# Changes to a nanobody against a bacterial restriction-modification specificity protein

The target is a bacterial type I restriction modification DNA specificity domain-containing protein: MWKNCFISDLGDVVGGATPPTSNPNNYDGDISWITPKDLSNYNERYITRGERNITEQGYKNCSAQILPKGSVLFSSRAPIGYVAIAANEMCTNQGFKSIIPNENTDTLFLYYLLIYNRPRIESMGSGTTFKEVSGLV

The starting nanobody, numbered sequentially like the target, is: EVQLLESGGGLVQPGGSLRLSCAASGRTSNFLKMAWFRQAPGKERELVSEIARTGRIIYADSVKGRFTISRDNSKNTLYLQMNSLKPEDTAVYYCNAHLSRYGEIIDYWGQGTLVTVSS

The predicted pose of the binder on its target:
Amino acid sequence: MWKNCFISDLGDVVGGATPPTSNPNNYDGDISWITPKDLSNYNERYITRGERNITEQGYKNCSAQILPKGSVLFSSRAPIGYVAIAANEMCTNQGFKSIIPNENTDTLFLYYLLIYNRPRIESMGSGTTFKEVSGLV
Amino acid sequence: EVQLLESGGGLVQPGGSLRLSCAASGRTSNFLKMAWFRQAPGKERELVSEIARTGRIIYADSVKGRFTISRDNSKNTLYLQMNSLKPEDTAVYYCNAHLSRYGEIIDYWGQGTLVTVSS
């Protein structure tokens, strides 16, 4: 039937951050930075950059982490359930729990696994950190 | 458990060079980034340079062109080559690494190595 699989067995779960918005020098830079808004009407599997991106100063002024190409972005609040694949290195705001797949986990497999589990994850609500997903059977 | 151990600090004259090393043990392939920080007497700890898992490098403005960060994955060692040293580079230099655990950042810090630039 269903098998539970810890997300930590598939890769590293990484949160994001937002540089101080009061300083415009933190934004419109060369570091790709994704928010859930960037995915709200997005119909592609892969994403390269957000509408607003961040500068090196912005990156240094928050706890954002650079995700490698092939990481899977999953919006974890406001709203829950947007999924995309990083086409290049990038970071996200705090509305994401993104997964860097380990050596034994294929990016496309992970992408579709999260899509498959999306209704279940949405039903848990925004205050819950999901740790398990059902395997594809 | 992750452990970070710095070495290579010392006394050097202005204009001199030093190379700092940070030996990492534990699950170092999971680091999101590694960095050098420094703290001069009476000052706040400040970023010197960082290298992300992807290879993206950032330098503080005060060290650009003089310092070079690098990482040897085969030895799990982070380096900082410091050239054209100035008295204001005098500080304790700390190795730092970031690991993510369920979206929370876990920081690891070394003990520090003292660099003194004095004529």

Nothing here was tested in an assay, and all structures and effects on binding are a model's predictions.

Step 1. The nanobody receives K33M in CDR1 and I105Q in CDR3. Lys33 only grazes the target's Tyr59, Ala64 and Gln65, while Ile105 rests against Gln65. The pair ranks far worse than the starting design, which remains the parent sequence. No reliable pose emerges. One change removes a charge and the other makes a hydrophobic contact polar, and either could be responsible.

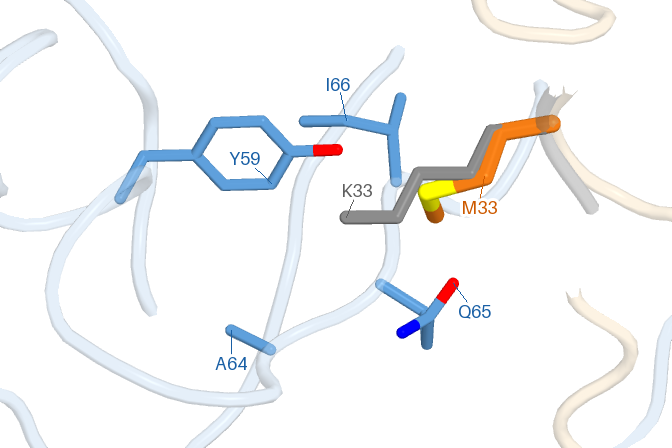
K33M near target Tyr59, Ala64, Gln65 and Ile66, with the variant laid onto the earlier pose (in close-ups, old side chains are gray, new ones orange and target residues blue). Dashes in these pictures mark polar contacts in a single prediction; the discussion ignores those that don't recur across predictions.

Step 2. L32T in CDR1 is combined with E50R in CDR2. Leu32 lies against the target's Val14 and Gln65, and Glu50 hydrogen-bonds to its Tyr59. Together the changes are predicted to impair binding severely, and both are dropped. The model cannot place the variant with confidence. Threonine offers less hydrophobic surface than leucine, and arginine reverses the charge of a hydrogen-bond acceptor, but their effects cannot be separated here.

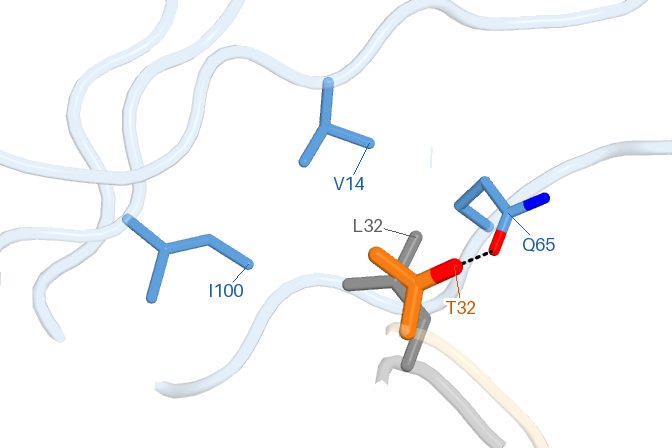
L32T with target Val14, Gln65 and Ile100.

Step 3. Two CDR2 changes come together, A52P and T54L. Ala52 touches the target's Ile66, while Thr54 fits against Ile66, Pro68 and Glu89 and hydrogen-bonds to that glutamate. This combination is computed to be highly unfavorable, so the parent sequence stands. Its pose is uncertain. Proline may distort the loop, and leucine is both bulkier than threonine and unable to supply its hydrogen bond.

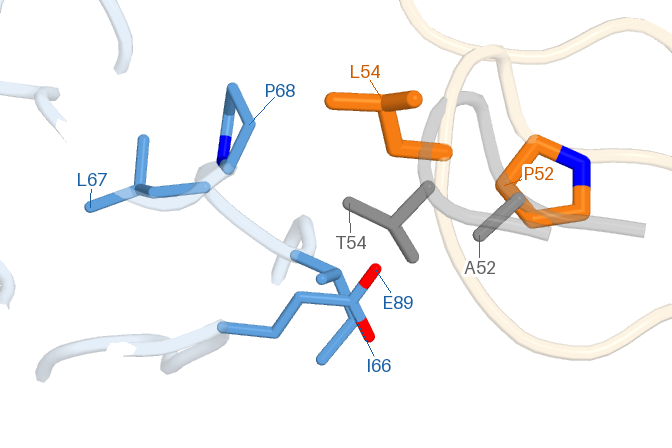
T54L and A52P beside target Ile66, Leu67, Pro68 and Glu89.

Step 4. N30H in CDR1 accompanies H98V in CDR3. Asn30 just brushes the target's Asp12, and His98 hydrogen-bonds to its Gln65. The variant ranks better and becomes the parent sequence. His30 makes only light contact with the target's Asp12 and Glu103, Val98 scarcely reaches Gln65, and the nanobody's Tyr102 loses its hydrogen bond to target Ser8. These contacts do not explain the gain, and neither change can take the credit alone.

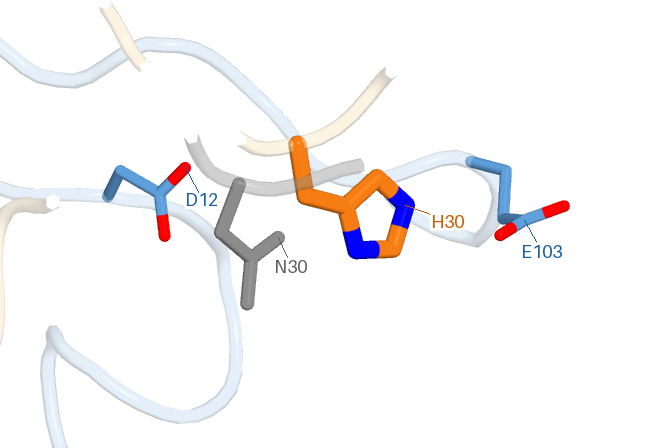
N30H near target Asp12 and Glu103.

Step 5. I58N alters a CDR2 residue that sits against Glu56, Tyr59 and Lys60, in a helical part of the target. The modelled interface deteriorates sharply, and isoleucine is retained. Asn58 keeps only the Lys60 contact. Elsewhere in CDR2, Glu50 loses its hydrogen bond to target Tyr59, Ala52 leaves Ile66, and Arg56 no longer packs against Glu89. Isoleucine probably covers the tyrosine ring and the hydrocarbon stems of its charged neighbors, steadying the loop in a way a polar amide cannot.

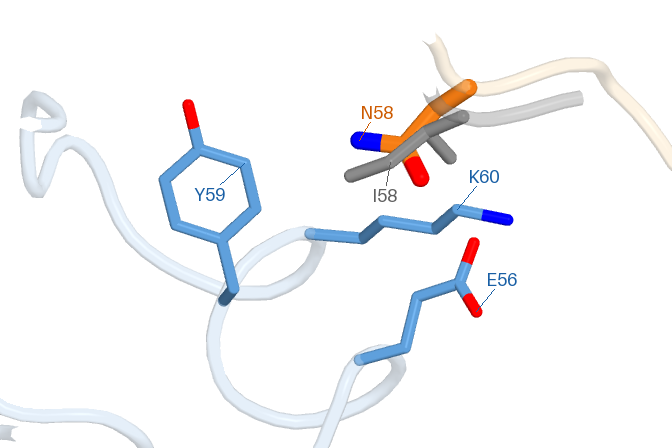
I58N with target Glu56, Tyr59 and Lys60.

Step 6. T54S and I58T both shorten CDR2 side chains. Thr54 meets the target's Ile66, Pro68 and Glu89, and Ile58 meets its Glu56, Tyr59 and Lys60. The result ranks far worse than the parent sequence and is set aside. No dependable pose is found. Serine keeps a hydroxyl but lacks threonine's methyl group, which may matter. However, step 5 suggests that a more polar residue at position 58 could account for the loss by itself.

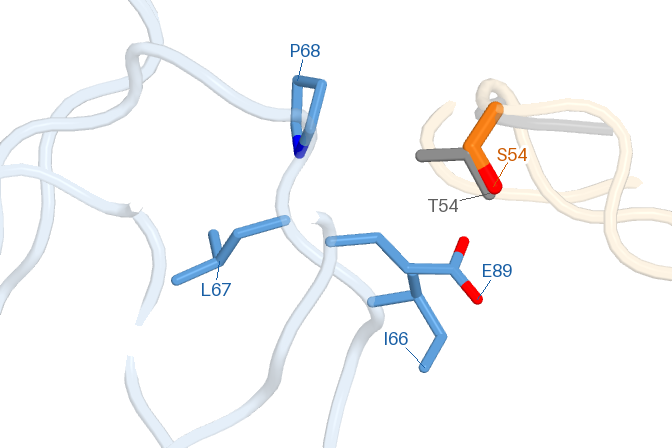
T54S near target Ile66, Leu67, Pro68 and Glu89, with the variant laid onto the earlier pose.

Step 7. Y102R replaces a CDR3 tyrosine that, in this parent sequence, leans on the target's Ser8 without a hydrogen bond. The change is computed to be roughly neutral and is not carried forward. Arg102 finds no lasting partner, while the nanobody's Ser100 gains a contact with target Asp12. The tyrosine may contribute little in this setting, or the new contact may offset its loss.

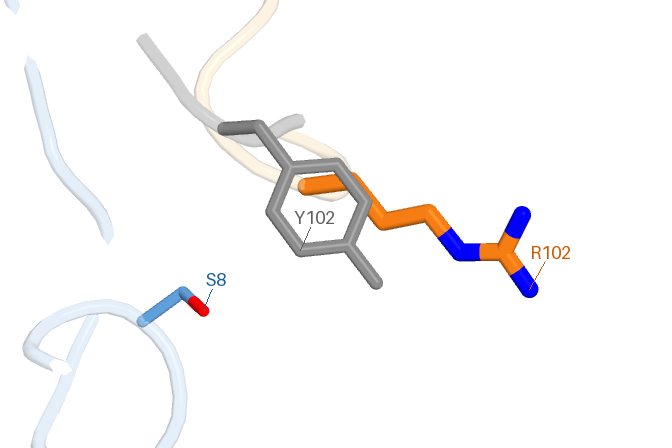
Y102R beside target Ser8.

Step 8. S100F changes the CDR3 serine that hydrogen-bonds to the backbone of Val13, in a strand of the target. It is predicted to impair binding greatly, and serine stays. The variant has no trustworthy pose. Phenylalanine has no hydroxyl to offer the strand, and its ring is probably too large for a position so close to the target's backbone.

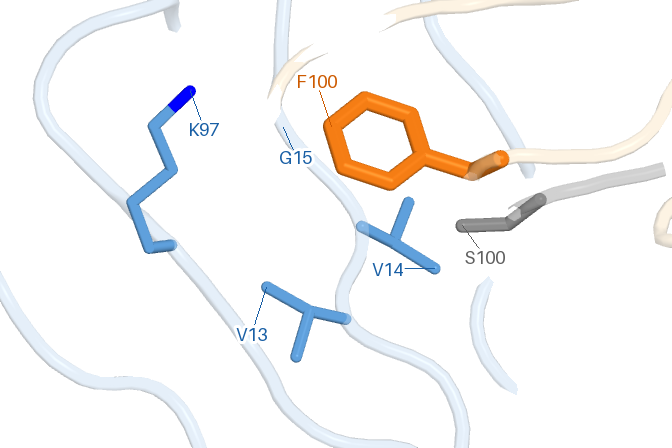
S100F with target Val13, Val14, Gly15 and Lys97.

Step 9. K33I is made alone, at the CDR1 lysine that lightly touches the target's Tyr59, Ala64 and Gln65. The variant ranks far worse, leaving the parent sequence unchanged. The model cannot settle on a pose, a larger effect than such faint contacts explain. Since methionine here was also part of a poorly ranked variant, the lysine's charge may matter, perhaps by supporting the nanobody's own loop structure.

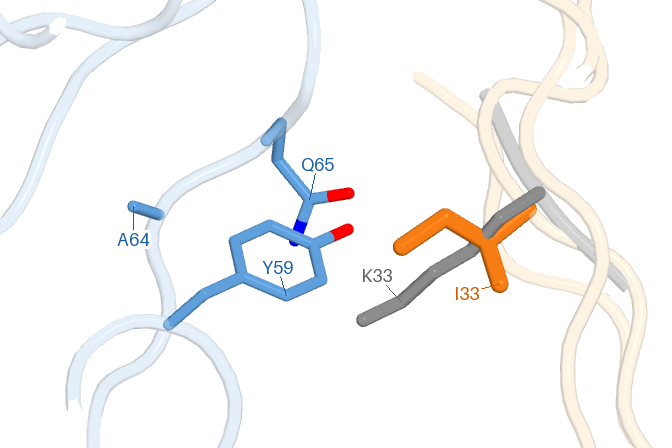
K33I near target Tyr59, Ala64 and Gln65, with the variant laid onto the earlier pose.

Step 10. L32T is now paired with T54I. Leu32 contacts the target's Val14 and Gln65, and Thr54 contacts its Ile66 and Pro68 while hydrogen-bonding to Glu89. The changes are computed to be strongly unfavorable, and neither is kept. Again the pose is unresolved. Isoleucine preserves threonine's branching but not its hydroxyl, so the missing Glu89 bond is one possible cause, and reduced packing at position 32 is another.

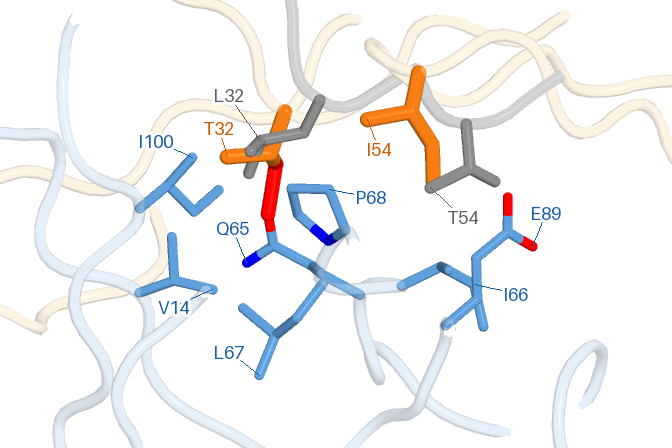
T54I and L32T with target Val14, Gln65, Ile66, Leu67, Pro68, Glu89 and Ile100.

Step 11. L99A trims a CDR3 leucine that has no consistent contact with the target. The modelled interface improves, and this variant, which also carries N30H and H98V, becomes the parent sequence. Ala99 has no steady target contact either, but His30 in CDR1 now packs against target Asp12 and hydrogen-bonds to it. The effect therefore seems indirect: removing bulk may let the neighboring loops settle more closely onto the target.

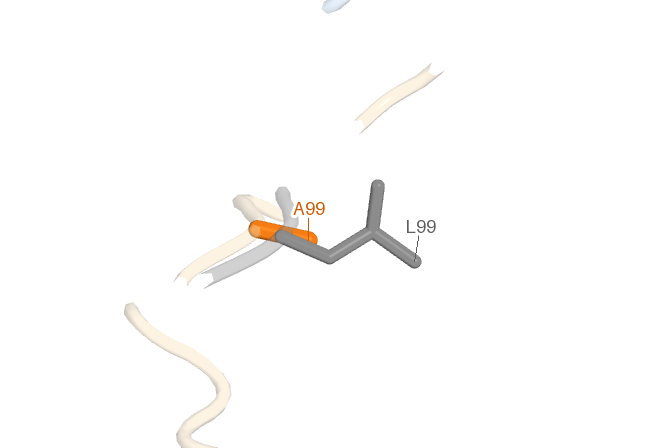
L99A, with no target residue close enough to be drawn.

Step 12. S100F is made in the new parent sequence, where Ser100 both hydrogen-bonds to the backbone of target Val13 and touches Val14. A large loss of binding is predicted, and the change is discarded. As in step 8, no convincing pose appears. Shrinking the adjacent residue 99 apparently does not make this site suitable for an aromatic ring.

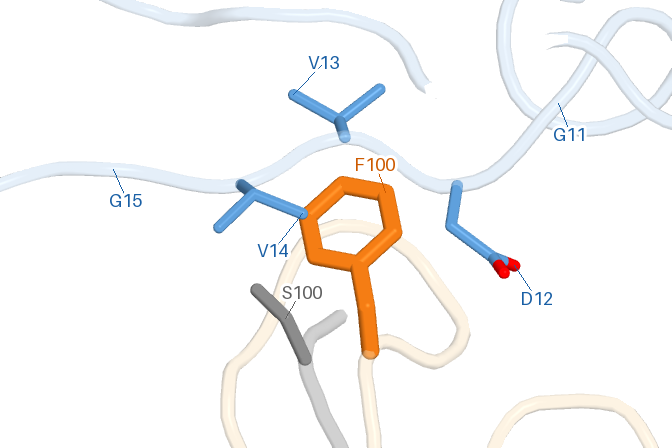
S100F near target Gly11, Asp12, Val13, Val14 and Gly15, with the variant laid onto the earlier pose.

Step 13. S100V and Y102L are introduced together in CDR3. Ser100 engages the target's Val13 and Val14, while Tyr102, in this parent sequence, hydrogen-bonds to Ser8 and packs against Ser8 and Lys131. The pair ranks worse and is not adopted. Val100 touches target Asp12 instead, and Leu102 has no stable contact. The nanobody also loses the Arg53 salt bridge to Asp12, the Gly103 backbone bond to Val13, and the Ile105 contact with Gln65. Removing both hydroxyls plausibly loosens CDR3, though each change's share is unknown.

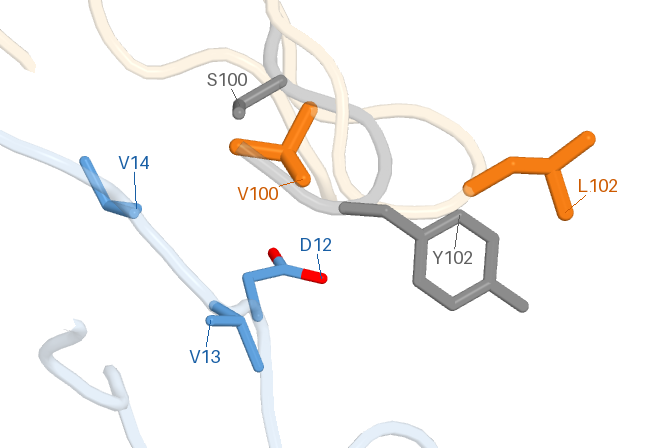
Y102L and S100V with target Asp12, Val13 and Val14, the old binder laid onto the new pose.

Step 14. Y102R is made again, this time replacing a tyrosine that hydrogen-bonds to the target's Ser8 and lies against its Lys131. The change is computed to be unfavorable, so tyrosine remains. Arg102 merely grazes target Val13. The contrast with step 7 suggests that the tyrosine now has more to lose, so a change's effect can depend on the sequence around it.

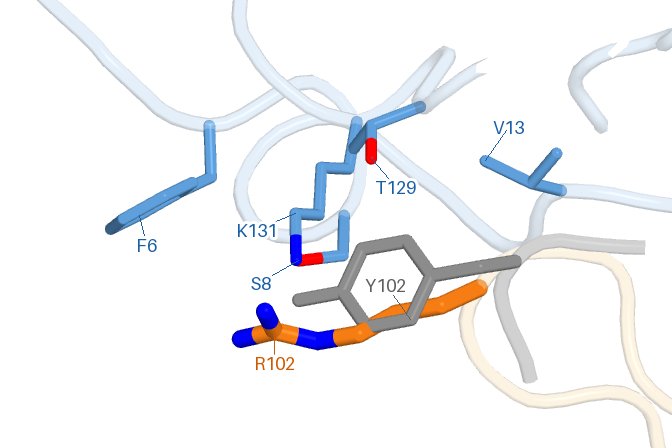
Y102R among target Phe6, Ser8, Val13, Thr129 and Lys131.

Step 15. Y102K puts lysine in place of the same tyrosine, the partner of target Ser8 and Lys131. The modelled interface deteriorates greatly, and the parent sequence is kept. The pose shifts and Lys102 has no persistent contact. The nanobody's Ser100 leaves target Val14, and its Gly103 loses the backbone bond to Val13. A flexible, positive side chain probably substitutes poorly for a ring beside Lys131, though charge alone cannot explain why arginine costs less.

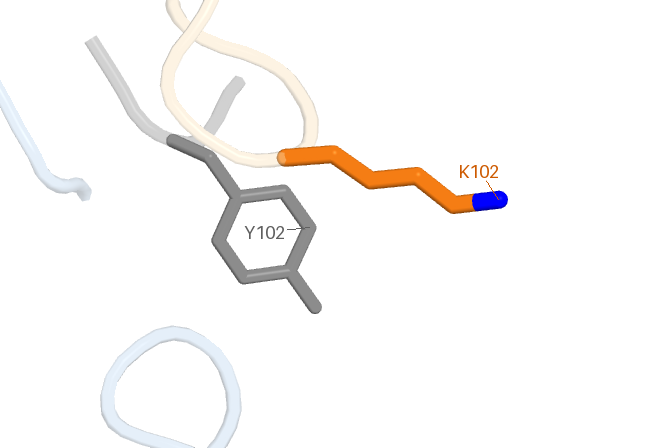
Y102K, with the old binder laid onto the new pose and no target residue close enough to be drawn.

Step 16. S100F and Y102R are combined, replacing the serine at the target's Val13 and Val14 and the tyrosine at its Ser8 and Lys131. The variant ranks far worse and is dropped. It cannot be positioned with confidence. Each change was unfavorable alone in this parent sequence, and phenylalanine was enough to leave the pose uncertain.

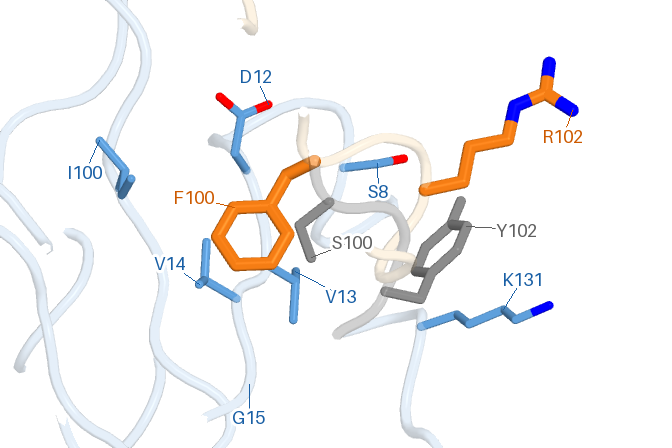
S100F and Y102R near target Ser8, Asp12, Val13, Val14, Gly15, Ile100 and Lys131, with the variant laid onto the earlier pose.

The best design comes from step 11 and carries N30H, H98V and L99A. It ranks far better than the start, and its interface is predicted with confidence. Its sequence is: EVQLLESGGGLVQPGGSLRLSCAASGRTSHFLKMAWFRQAPGKERELVSEIARTGRIIYADSVKGRFTISRDNSKNTLYLQMNSLKPEDTAVYYCNAVASRYGEIIDYWGQGTLVTVSS

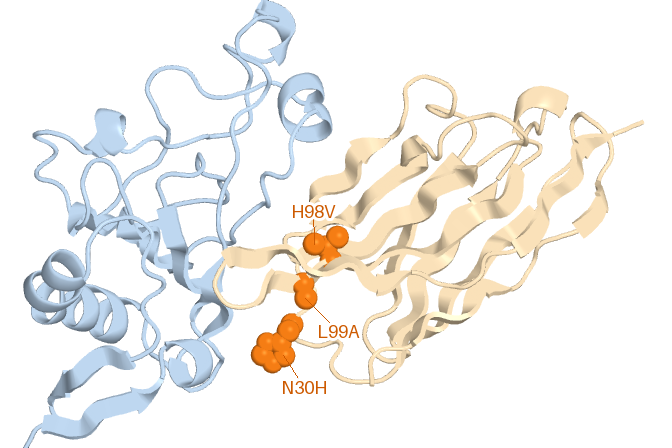
The final complex, with the target pale blue, the nanobody pale orange and the side chains that differ from the start as orange spheres.

Along the target's strand from Asp12 to Val14, the predictions favor close polar pairing. The nanobody's His30 and Arg53 engage Asp12, while Ser100 and the Gly103 backbone hydrogen-bond to Val13. Position 100 seems to need a small, polar side chain, and position 102 a tyrosine reaching target Ser8 and Lys131. Alanine is preferred to leucine at 99, and His30 and Val98 are supported as a pair.

At the target's helix, the predictions favor hydrophobic Ile58, with Glu50 bonding to target Tyr59. The nanobody's Leu47 and the backbone of its own Tyr59 meet target Lys60, and its Lys64 forms a salt bridge with Glu56. Thr54 and Arg56 combine packing on target Ile66 with polar bonds to Glu89, while Leu32 and Ile105 cover Gln65. Positions 32, 50, 52, 54 and 105 were changed only in pairs, so their individual needs are less certain.

The predictions argue against an aromatic ring at 100, a polar residue at 58, a positive charge at 102 once the tyrosine is fully engaged, and a hydrophobic replacement for Lys33, however slight its contacts appear.